User: Which surface does this nanobody cover on its target, molybdopterin converting factor subunit 1 from an Alphaproteobacteria bacterium?

Target: MKVKYFAWLRQKVGTSEEDVSPPSDVATVQDLVTWLSAQSARHADAFSEAKVFGAAIDKKVATFATPIAGASEVAFFPPFTGG

Starting nanobody: EVQLAESGGGLVEPGGSLRLSCAASGRISKDALLGWGRQAPGKQRELVATIDDIREYVYVDSVKGRFTISRDNAKNTVYLQMNSLKPEDTAVYYCNAVQLDRSGSAYDSWGQGTQVTVSS

Co-folded model of the target and the binder:
């Protein structure tokens, strides 16, 4: 599957997109964030302390609880603020 | 700080089209996330679509396939082409920018809004 990073998140990770093959026990967007954070120091820094506020699956807005099975693309973007 | 000026709202029949524009001025970074939210009467504001500086985009499910977001980086302007409009799309549409403040914290800014009314 492809992972994309929007806006200034792209700068933190160091790439706009990457191809990944997470294990089958990575089931949700939250699980994917946890797994990506373990892949490198740069990923860990991008996802540190703050959860990624916005996510999309196949260009449709999703939540942290949304399953990723069968997705071609997952994207992360800065969300509406409010905290 | 950033100023966001929306235009292009109006009254339209079901199945019709409108094109919204938003010009961003003042303090706007090149990597700002631009987009659109909407608020129907008695409801919370929801994200509609967003687009980044390299034109990667996402939509809320209810508008995907009908709405198209685009941006002109030279003019710091974001557009929303709304086709196949439905009465459920009736709302005030707000331009949105998400960027970092001087301390590196993310914040969003909103325009004053433009009314879109789709007759029932």
């Amino acid at each position: 599957m492809k992972v994309k990073y929007f806006a200034w998140l792209r700068q933190k990770v160091g790439t706009s997109e990457e191809d990944v093959s997470p294990p089958s026990d990575v089931a949700t967007v939250q699980d994917l964030v946890t797994w990506l954070s373990a892949q490198s120091a740069r990923h860990a820094d991008a996802f540190s302390e703050a959860k990624v506020f916005g996510a999309a699956i196949d260009k449709k807005v999703a939540t942290f609880a949304t399953p990723i099975a069968g997705a071609s693309e997952v994207a992360f973007f800065p969300p509406f603020t409010g905290g | 700080e950033v100023q966001l000026a929306e235009s292009g709202g109006g009254l339209v029949e079901p199945g019709g089209s409108l094109r919204l524009s938003c010009a961003a001025s003042g303090r706007i970074s090149k990597d700002a996330l631009l987009g659109w939210g909407r608020q129907a009467p008695g409801k919370q504001r929801e994200l509609v679509a967003t687009i980044d500086d390299i034109r990667e985009y996402v939509y809320v499910d209810s508008v995907k396939g009908r709405f198209t977001i685009s941006r002109d980086n030279a003019k710091n302007t974001v557009y929303l082409q709304m086709n196949s409009l439905k009465p459920e799309d009736t709302a005030v549409y707000y331009c949105n920018a998400v960027q970092l403040d001087r301390s590196g914290s993310a914040y969003d800014s909103w325009g004053q809004g433009t009314q879109v009314t789709v007759s029932s």

Model: It covers a patch of the target running from Phe6, Ala7 and Trp8 to Phe77, Pro78 and Phe80, bordered by the positive charges of Lys4, Arg10, Lys59 and Lys60. All structures and binding effects here are computed predictions, not measurements. Numbering is sequential along each chain, with no antibody scheme.

User: What does Y59E+L100F do?

Model: It is computed to be unfavorable. In CDR2, Glu59 keeps tyrosine's backbone hydrogen bonds to target Lys59 and Val61. In CDR3, Phe100 still meets target Trp8 and adds Pro78. However, binder Leu33 and Leu47 lose target Phe77, and binder Asp52 loses its hydrogen bond to target Ala7, which may outweigh the gain.

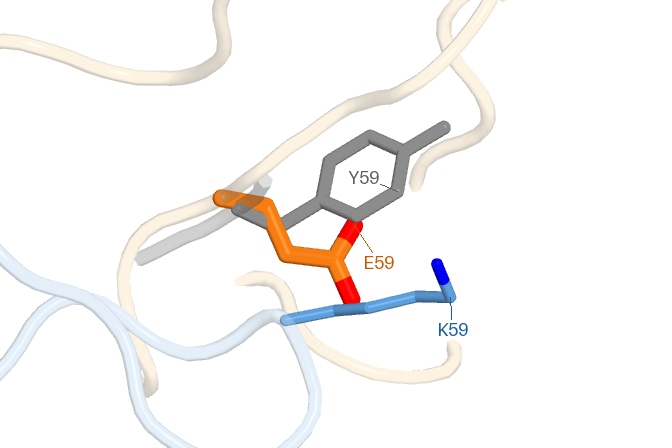
Y59E is shown near target Lys59, with the old side chain gray, the new one orange and target residues blue. In every panel, a dashed line is a polar contact in that particular model; the text counts only contacts that most of the models share.

User: And D31P+D53E?

Model: This design is also computed to be unfavorable, and it docks differently. Binder Asp53 loses its salt bridge to target Arg10, with the longer glutamate only brushing target Phe80 and Thr81. Position 31 in CDR1 leaves the fringe of target Trp8 for those same residues. Either swap could drive the move.

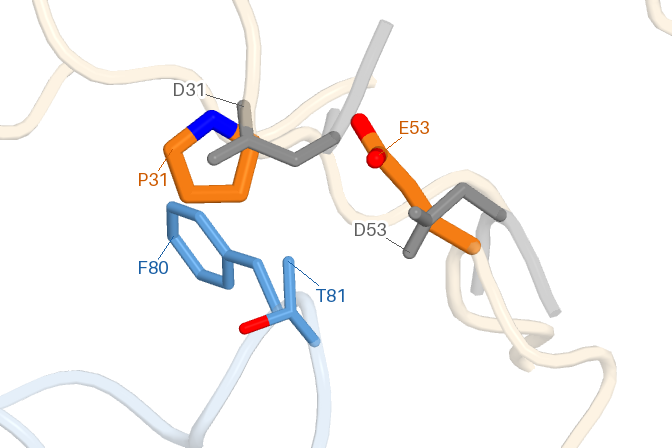
D31P+D53E is shown with target Phe80 and Thr81, the old binder laid onto the new pose.

User: How about A32S+Y107V?

Model: The pair is computed to be favorable and becomes the baseline. Neither original residue has a steady target contact; Ser32 in CDR1 now grazes target Ala7, while Val107 in CDR3 stays clear. The benefit may be indirect: binder Asp31 gains a backbone hydrogen bond to target Trp8 and contact with Gln11, although binder Asp61 and Val98 loosen.

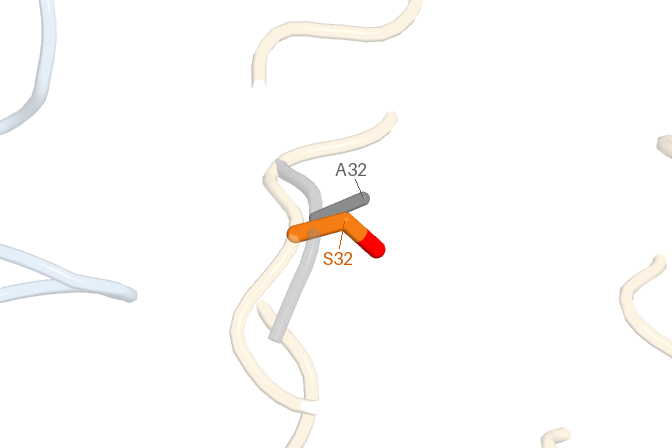
A32S is shown with no target residue close enough to draw.

User: What follows from I54E+V98N?

Model: These swaps are computed to be favorable, and both join the baseline. Glu54 in CDR2 lies against target Arg10 as isoleucine does, but adds a salt bridge. In CDR3, a loosely placed valine gives way to Asn98, which rests on target Pro78 and hydrogen-bonds to Trp8 and the Pro79 backbone. Both supply polar partners that a hydrocarbon cannot, though their shares are unknown.

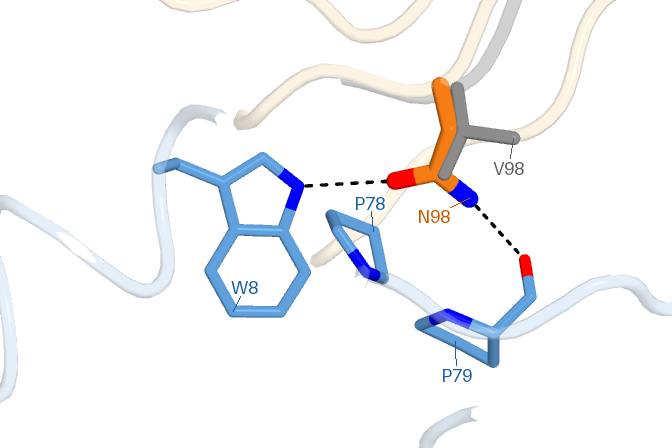
V98N is shown with target Trp8, Pro78 and Pro79.

User: What about D31P+N98V?

Model: It is computed to be strongly unfavorable, with no reliable placement of the binder. Valine cannot make Asn98's side-chain hydrogen bonds, and proline lacks a backbone NH where Asp31 bonds to target Trp8. These are possible causes, with no trustworthy new contacts to check them against.

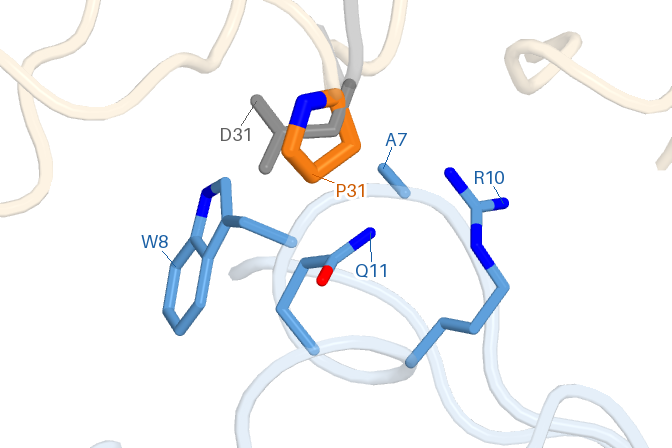
D31P is shown on the earlier design's pose, with target Ala7, Trp8, Arg10 and Gln11.

User: And D31P+E54Y?

Model: The computed effect is unfavorable. Pro31 touches target Ala7, Trp8 and Gln11 without the backbone hydrogen bond. Tyr54 still lies against target Arg10 but cannot form a salt bridge, and binder Asp53 loses its bridge too. Weaker charge pairing is a plausible cost.

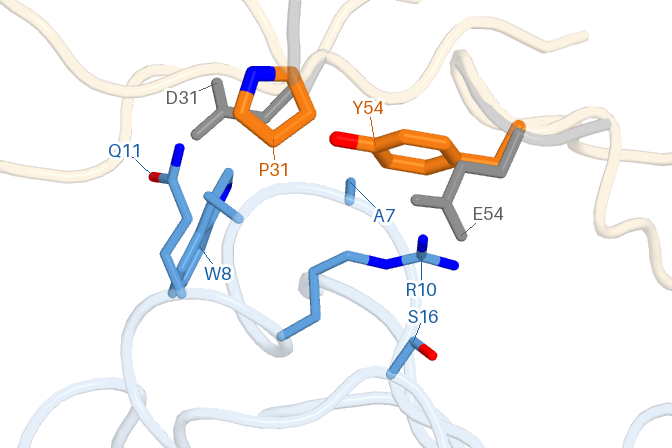
D31P+E54Y is shown with target Ala7, Trp8, Arg10, Gln11 and Ser16.

User: How does D31P+D108S fare?

Model: It is computed to be about neutral, so the baseline stays. Pro31 again trades the backbone bond for nonpolar contact with target Ala7 and Trp8. In CDR3, Ser108 keeps a hydrogen bond to target Thr81 but loses aspartate's bond to that residue's backbone. Binder Trp110 picks one up there, perhaps compensating.

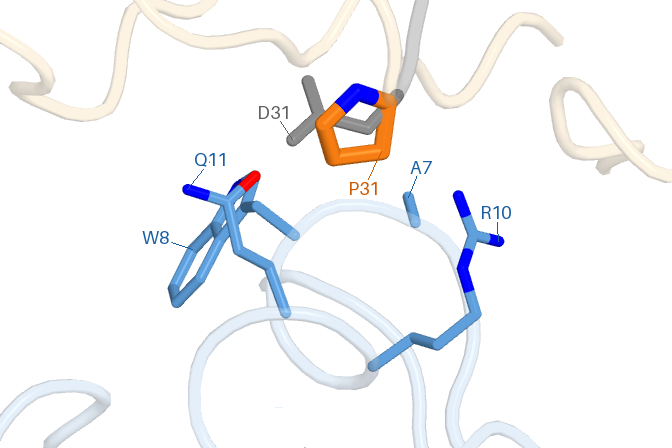
D31P is shown with target Ala7, Trp8, Arg10 and Gln11.

User: What happens with D52N+Y57N?

Model: This CDR2 pair is computed to be very unfavorable. Asp52 sits against target Phe6 and Ala7, hydrogen-bonds to the Ala7 backbone and forms a salt bridge with Arg10; neutral asparagine keeps only a faint touch. Asn57 also gives up tyrosine's close contact with target Lys59. A new bridge from binder Asp31 to target Arg10 apparently cannot compensate.

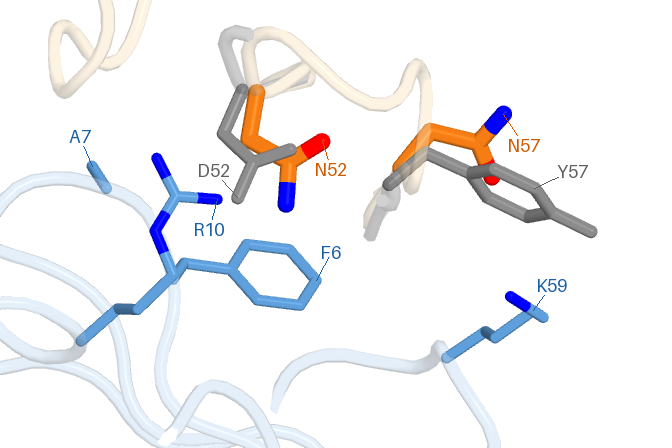
D52N+Y57N is shown with target Phe6, Ala7, Arg10 and Lys59.

User: And D31P+V58A?

Model: The design is computed to be favorable and becomes the baseline. Pro31 settles against target Ala7 and Trp8. Val58 in CDR2 presses on target Phe6, Ala56, Lys59 and Phe77, which alanine only skims. Meanwhile, binder Thr50 gains target Phe77 and binder Val60 gains target Val61. The smaller side chain may let its neighbors seat better, though neither swap is isolated.

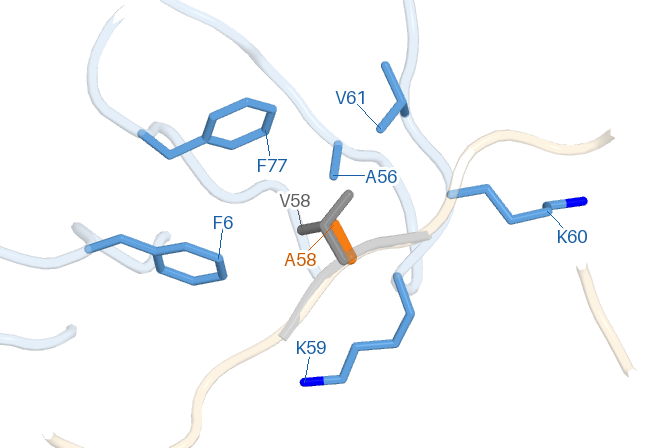
V58A is shown with target Phe6, Ala56, Lys59, Lys60, Val61 and Phe77.

User: What does A58K+D108L do?

Model: It is computed to be sharply unfavorable, and the binder finds no dependable pose. Lysine puts a long, charged side chain into a mostly nonpolar spot beside target Lys59, while leucine cannot keep Asp108's hydrogen bond to target Thr81. Either could be responsible.

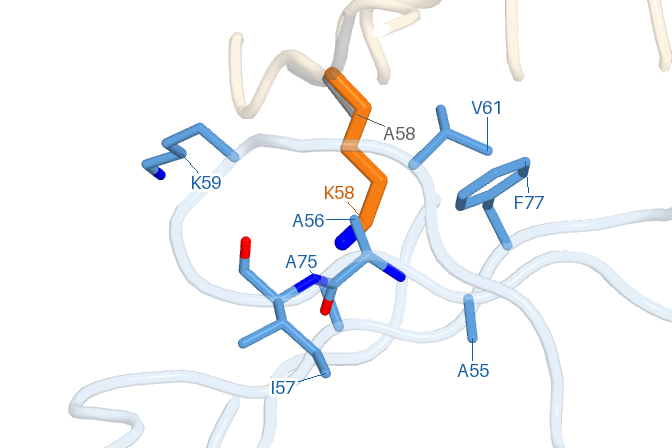
A58K is shown on the earlier design's pose, with target residues including Ala56, Lys59, Val61 and Phe77.

User: How about T50I+Y59W?

Model: Together they are computed to be unfavorable. Ile50 in CDR2 adds target Phe6 to threonine's contact with Phe77, and Trp59 preserves the backbone bonds to target Lys59 and Val61. Binder Lys64 loses target Lys60, but the contacts do not clearly explain the decline.

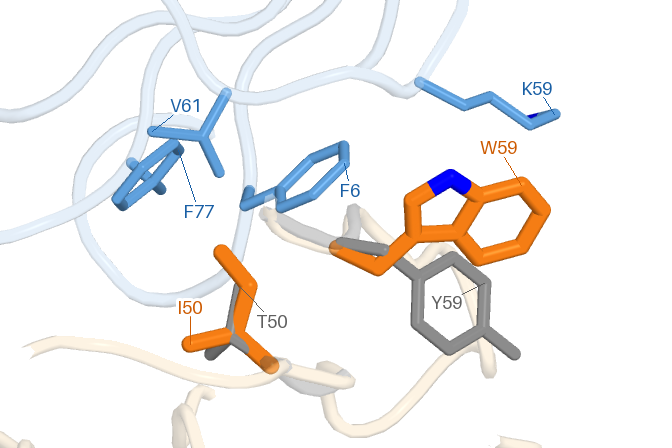
T50I+Y59W is shown with target Phe6, Lys59, Val61 and Phe77.

User: And Y57I+A106M?

Model: The computed outcome is strongly unfavorable. Met106 in CDR3 keeps alanine's contact with target Trp8 and reaches Pro79, but Ile57 only grazes target Lys59. Asparagine at 57 loses that contact too, suggesting that tyrosine's ring makes a useful shelf for the lysine chain. Both designs carry a second swap, however.

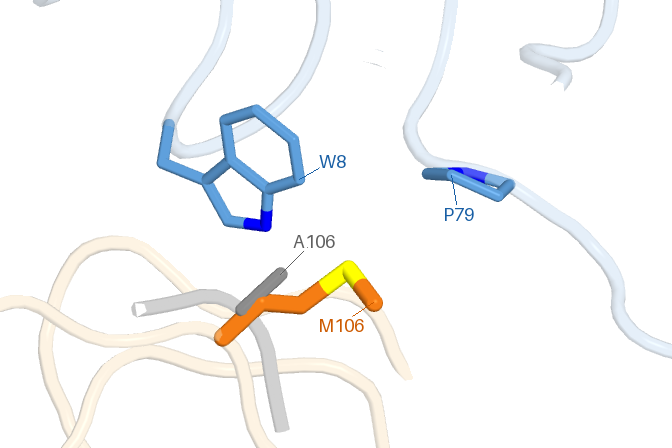
A106M is shown with target Trp8 and Pro79.

User: What about E54Y+D108N?

Model: That is computed to be unfavorable. Asn108 hydrogen-bonds to the backbone of target Pro79 and Thr81, replacing aspartate's hold on Thr81, and binder Arg45 loses target Gly82. As with the earlier Tyr54, binder positions 53 and 54 both lose their salt bridges to target Arg10, which points toward a preference for acid there.

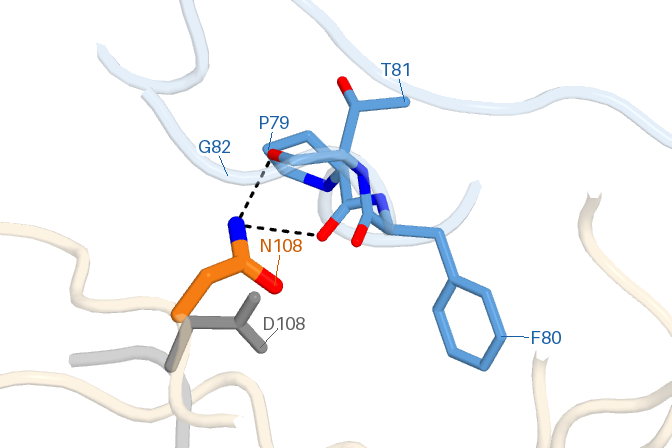
D108N is shown with target Pro79, Phe80, Thr81 and Gly82.

User: How does Q99A+L100G turn out?

Model: These CDR3 swaps are computed to be unfavorable. Ala99 loses glutamine's light touch on target Trp8, and Gly100 has no side chain to cover that ring as leucine does. Binder Asn98 also loses its bond to the target Pro79 backbone, perhaps because the loop is more flexible.

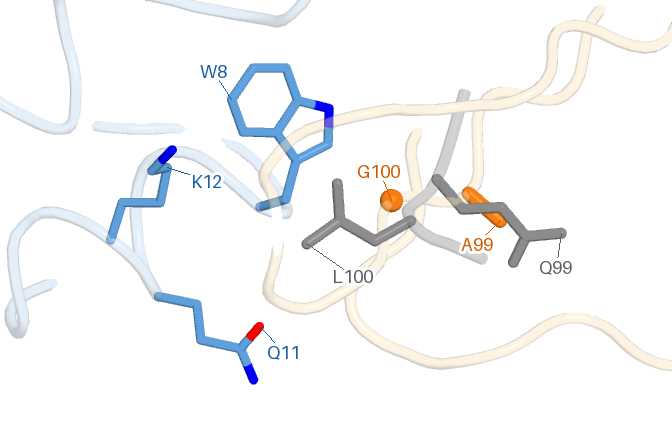
Q99A+L100G is shown with target Trp8, Gln11 and Lys12.

User: And L100I+G104A?

Model: This is computed to be highly unfavorable, and the pose shifts. Ile100 leaves target Trp8 for Phe77, while binder position 104 moves from the edge of target Lys12 to Val61. Binder Glu54 loses its salt bridge and Asp108 its hydrogen bond. Branching near the backbone or replacing glycine may reshape CDR3.

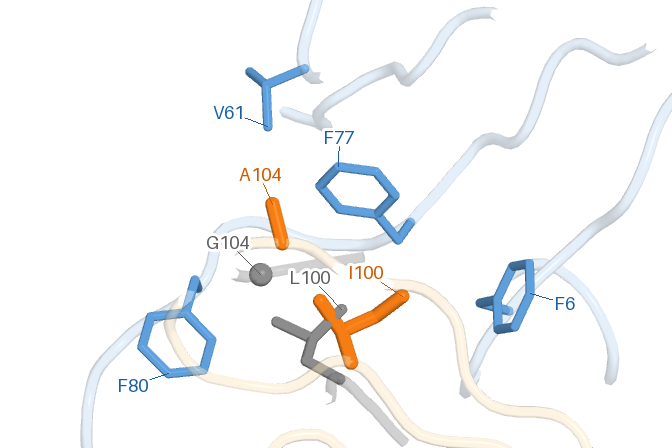
L100I+G104A is shown with target Phe6, Val61, Phe77 and Phe80, the old binder laid onto the new pose.

User: What comes of D52V+Q99L?

Model: The pair is computed to be severely unfavorable, leaving the binder's placement uncertain. Valine cannot reproduce Asp52's bonds to target Ala7 and Arg10. Since Gln99 only skims target Trp8, position 52 seems the likelier cause.

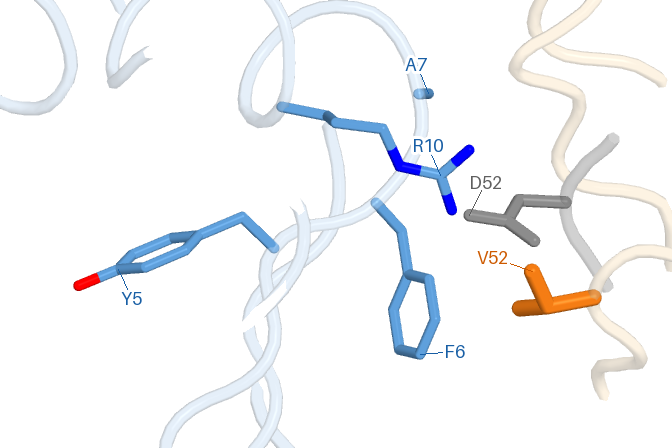
D52V is shown with target Tyr5, Phe6, Ala7 and Arg10.

User: And L100Y+D108Y?

Model: The computed effect is very unfavorable. Tyr100 still meets target Trp8, but Tyr108 loses the hydrogen bond to Thr81. Binder Asn98 also loses contact with target Pro78, as does binder Ala106 with target Trp8. The bulky rings may crowd CDR3 out of place.

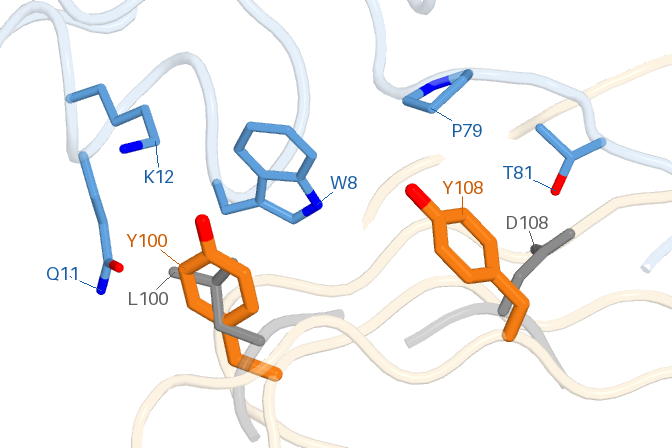
L100Y+D108Y is shown with target Trp8, Gln11, Lys12, Pro79 and Thr81.

User: What about P31E+L100P?

Model: It is computed to be unfavorable. Glu31 regains the backbone bond to target Trp8 and contact with Gln11, in place of proline's contact with Ala7. Pro100 still touches target Trp8. Proline might strain CDR3, but the contacts offer no clear explanation.

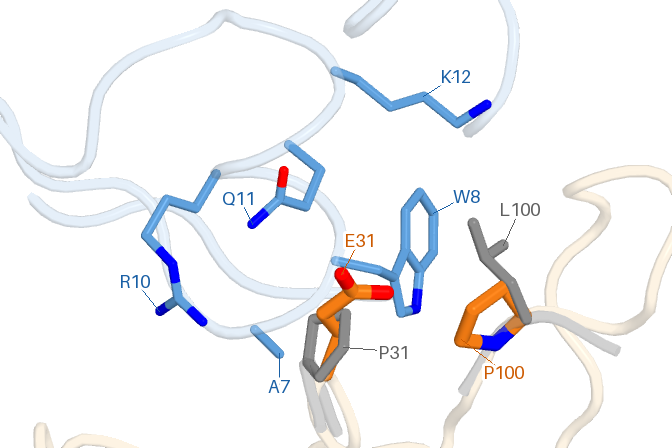
P31E+L100P is shown with target Ala7, Trp8, Arg10, Gln11 and Lys12.

User: How does D52N+N96D fare?

Model: It is computed to be strongly unfavorable, with no credible pose. Asn52 removes the charge facing target Arg10, while Asp96 in CDR3 puts one near nonpolar target Phe80, which asparagine only brushes. Every design replacing Asp52 fares much worse, although each includes another swap.

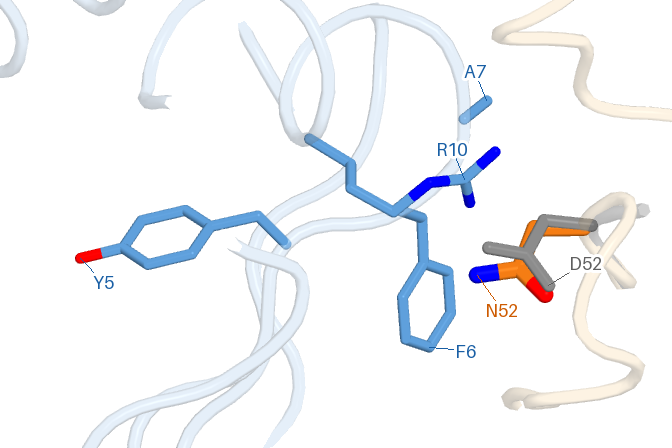
D52N is shown on the earlier design's pose, with target Tyr5, Phe6, Ala7 and Arg10.

User: Which design is best overall?

Model: The one carrying D31P+A32S+I54E+V58A+V98N+Y107V. It is computed to be far more favorable than the start, with a confidently predicted interface.

Its sequence: EVQLAESGGGLVEPGGSLRLSCAASGRISKPSLLGWGRQAPGKQRELVATIDDEREYAYVDSVKGRFTISRDNAKNTVYLQMNSLKPEDTAVYYCNANQLDRSGSAVDSWGQGTQVTVSS

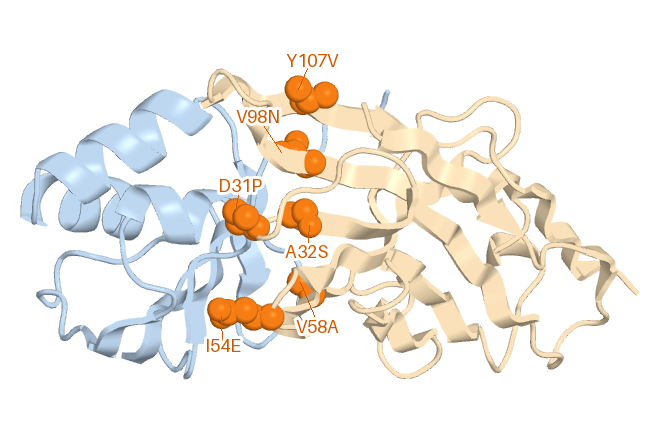
The final complex is shown with the target pale blue, the binder pale orange and side chains differing from the start as orange spheres.

User: What does this target want from a binder?

Model: The predictions favor acids around target Arg10, supplied by binder Asp52, Asp53 and Glu54, with Asp52 also bonding to the target Ala7 backbone. Binder Glu56 pairs with target Lys4 and Lys59, Tyr57 supports that Lys59, and the backbone of binder Tyr59 bonds to target Lys59 and Val61.

The modelled nonpolar contacts come from binder Leu33, Leu47, Thr50 and Trp110 over the target's Phe6, Phe77 and Phe80 patch, and from binder Pro31, Leu100 and Ala106 around target Trp8. The predictions also favor a small residue at binder position 58, asparagine at 98 for the target's Trp8 and Pro79 backbone, and a compact hydrogen-bonding side chain at 108 for target Thr81.

They disfavor designs that remove the acids at binder positions 52 or 54, put lysine at 58, replace Tyr57 or Leu100, or place a bulky residue at 108. Because the swaps come in pairs, each single-position preference remains an inference.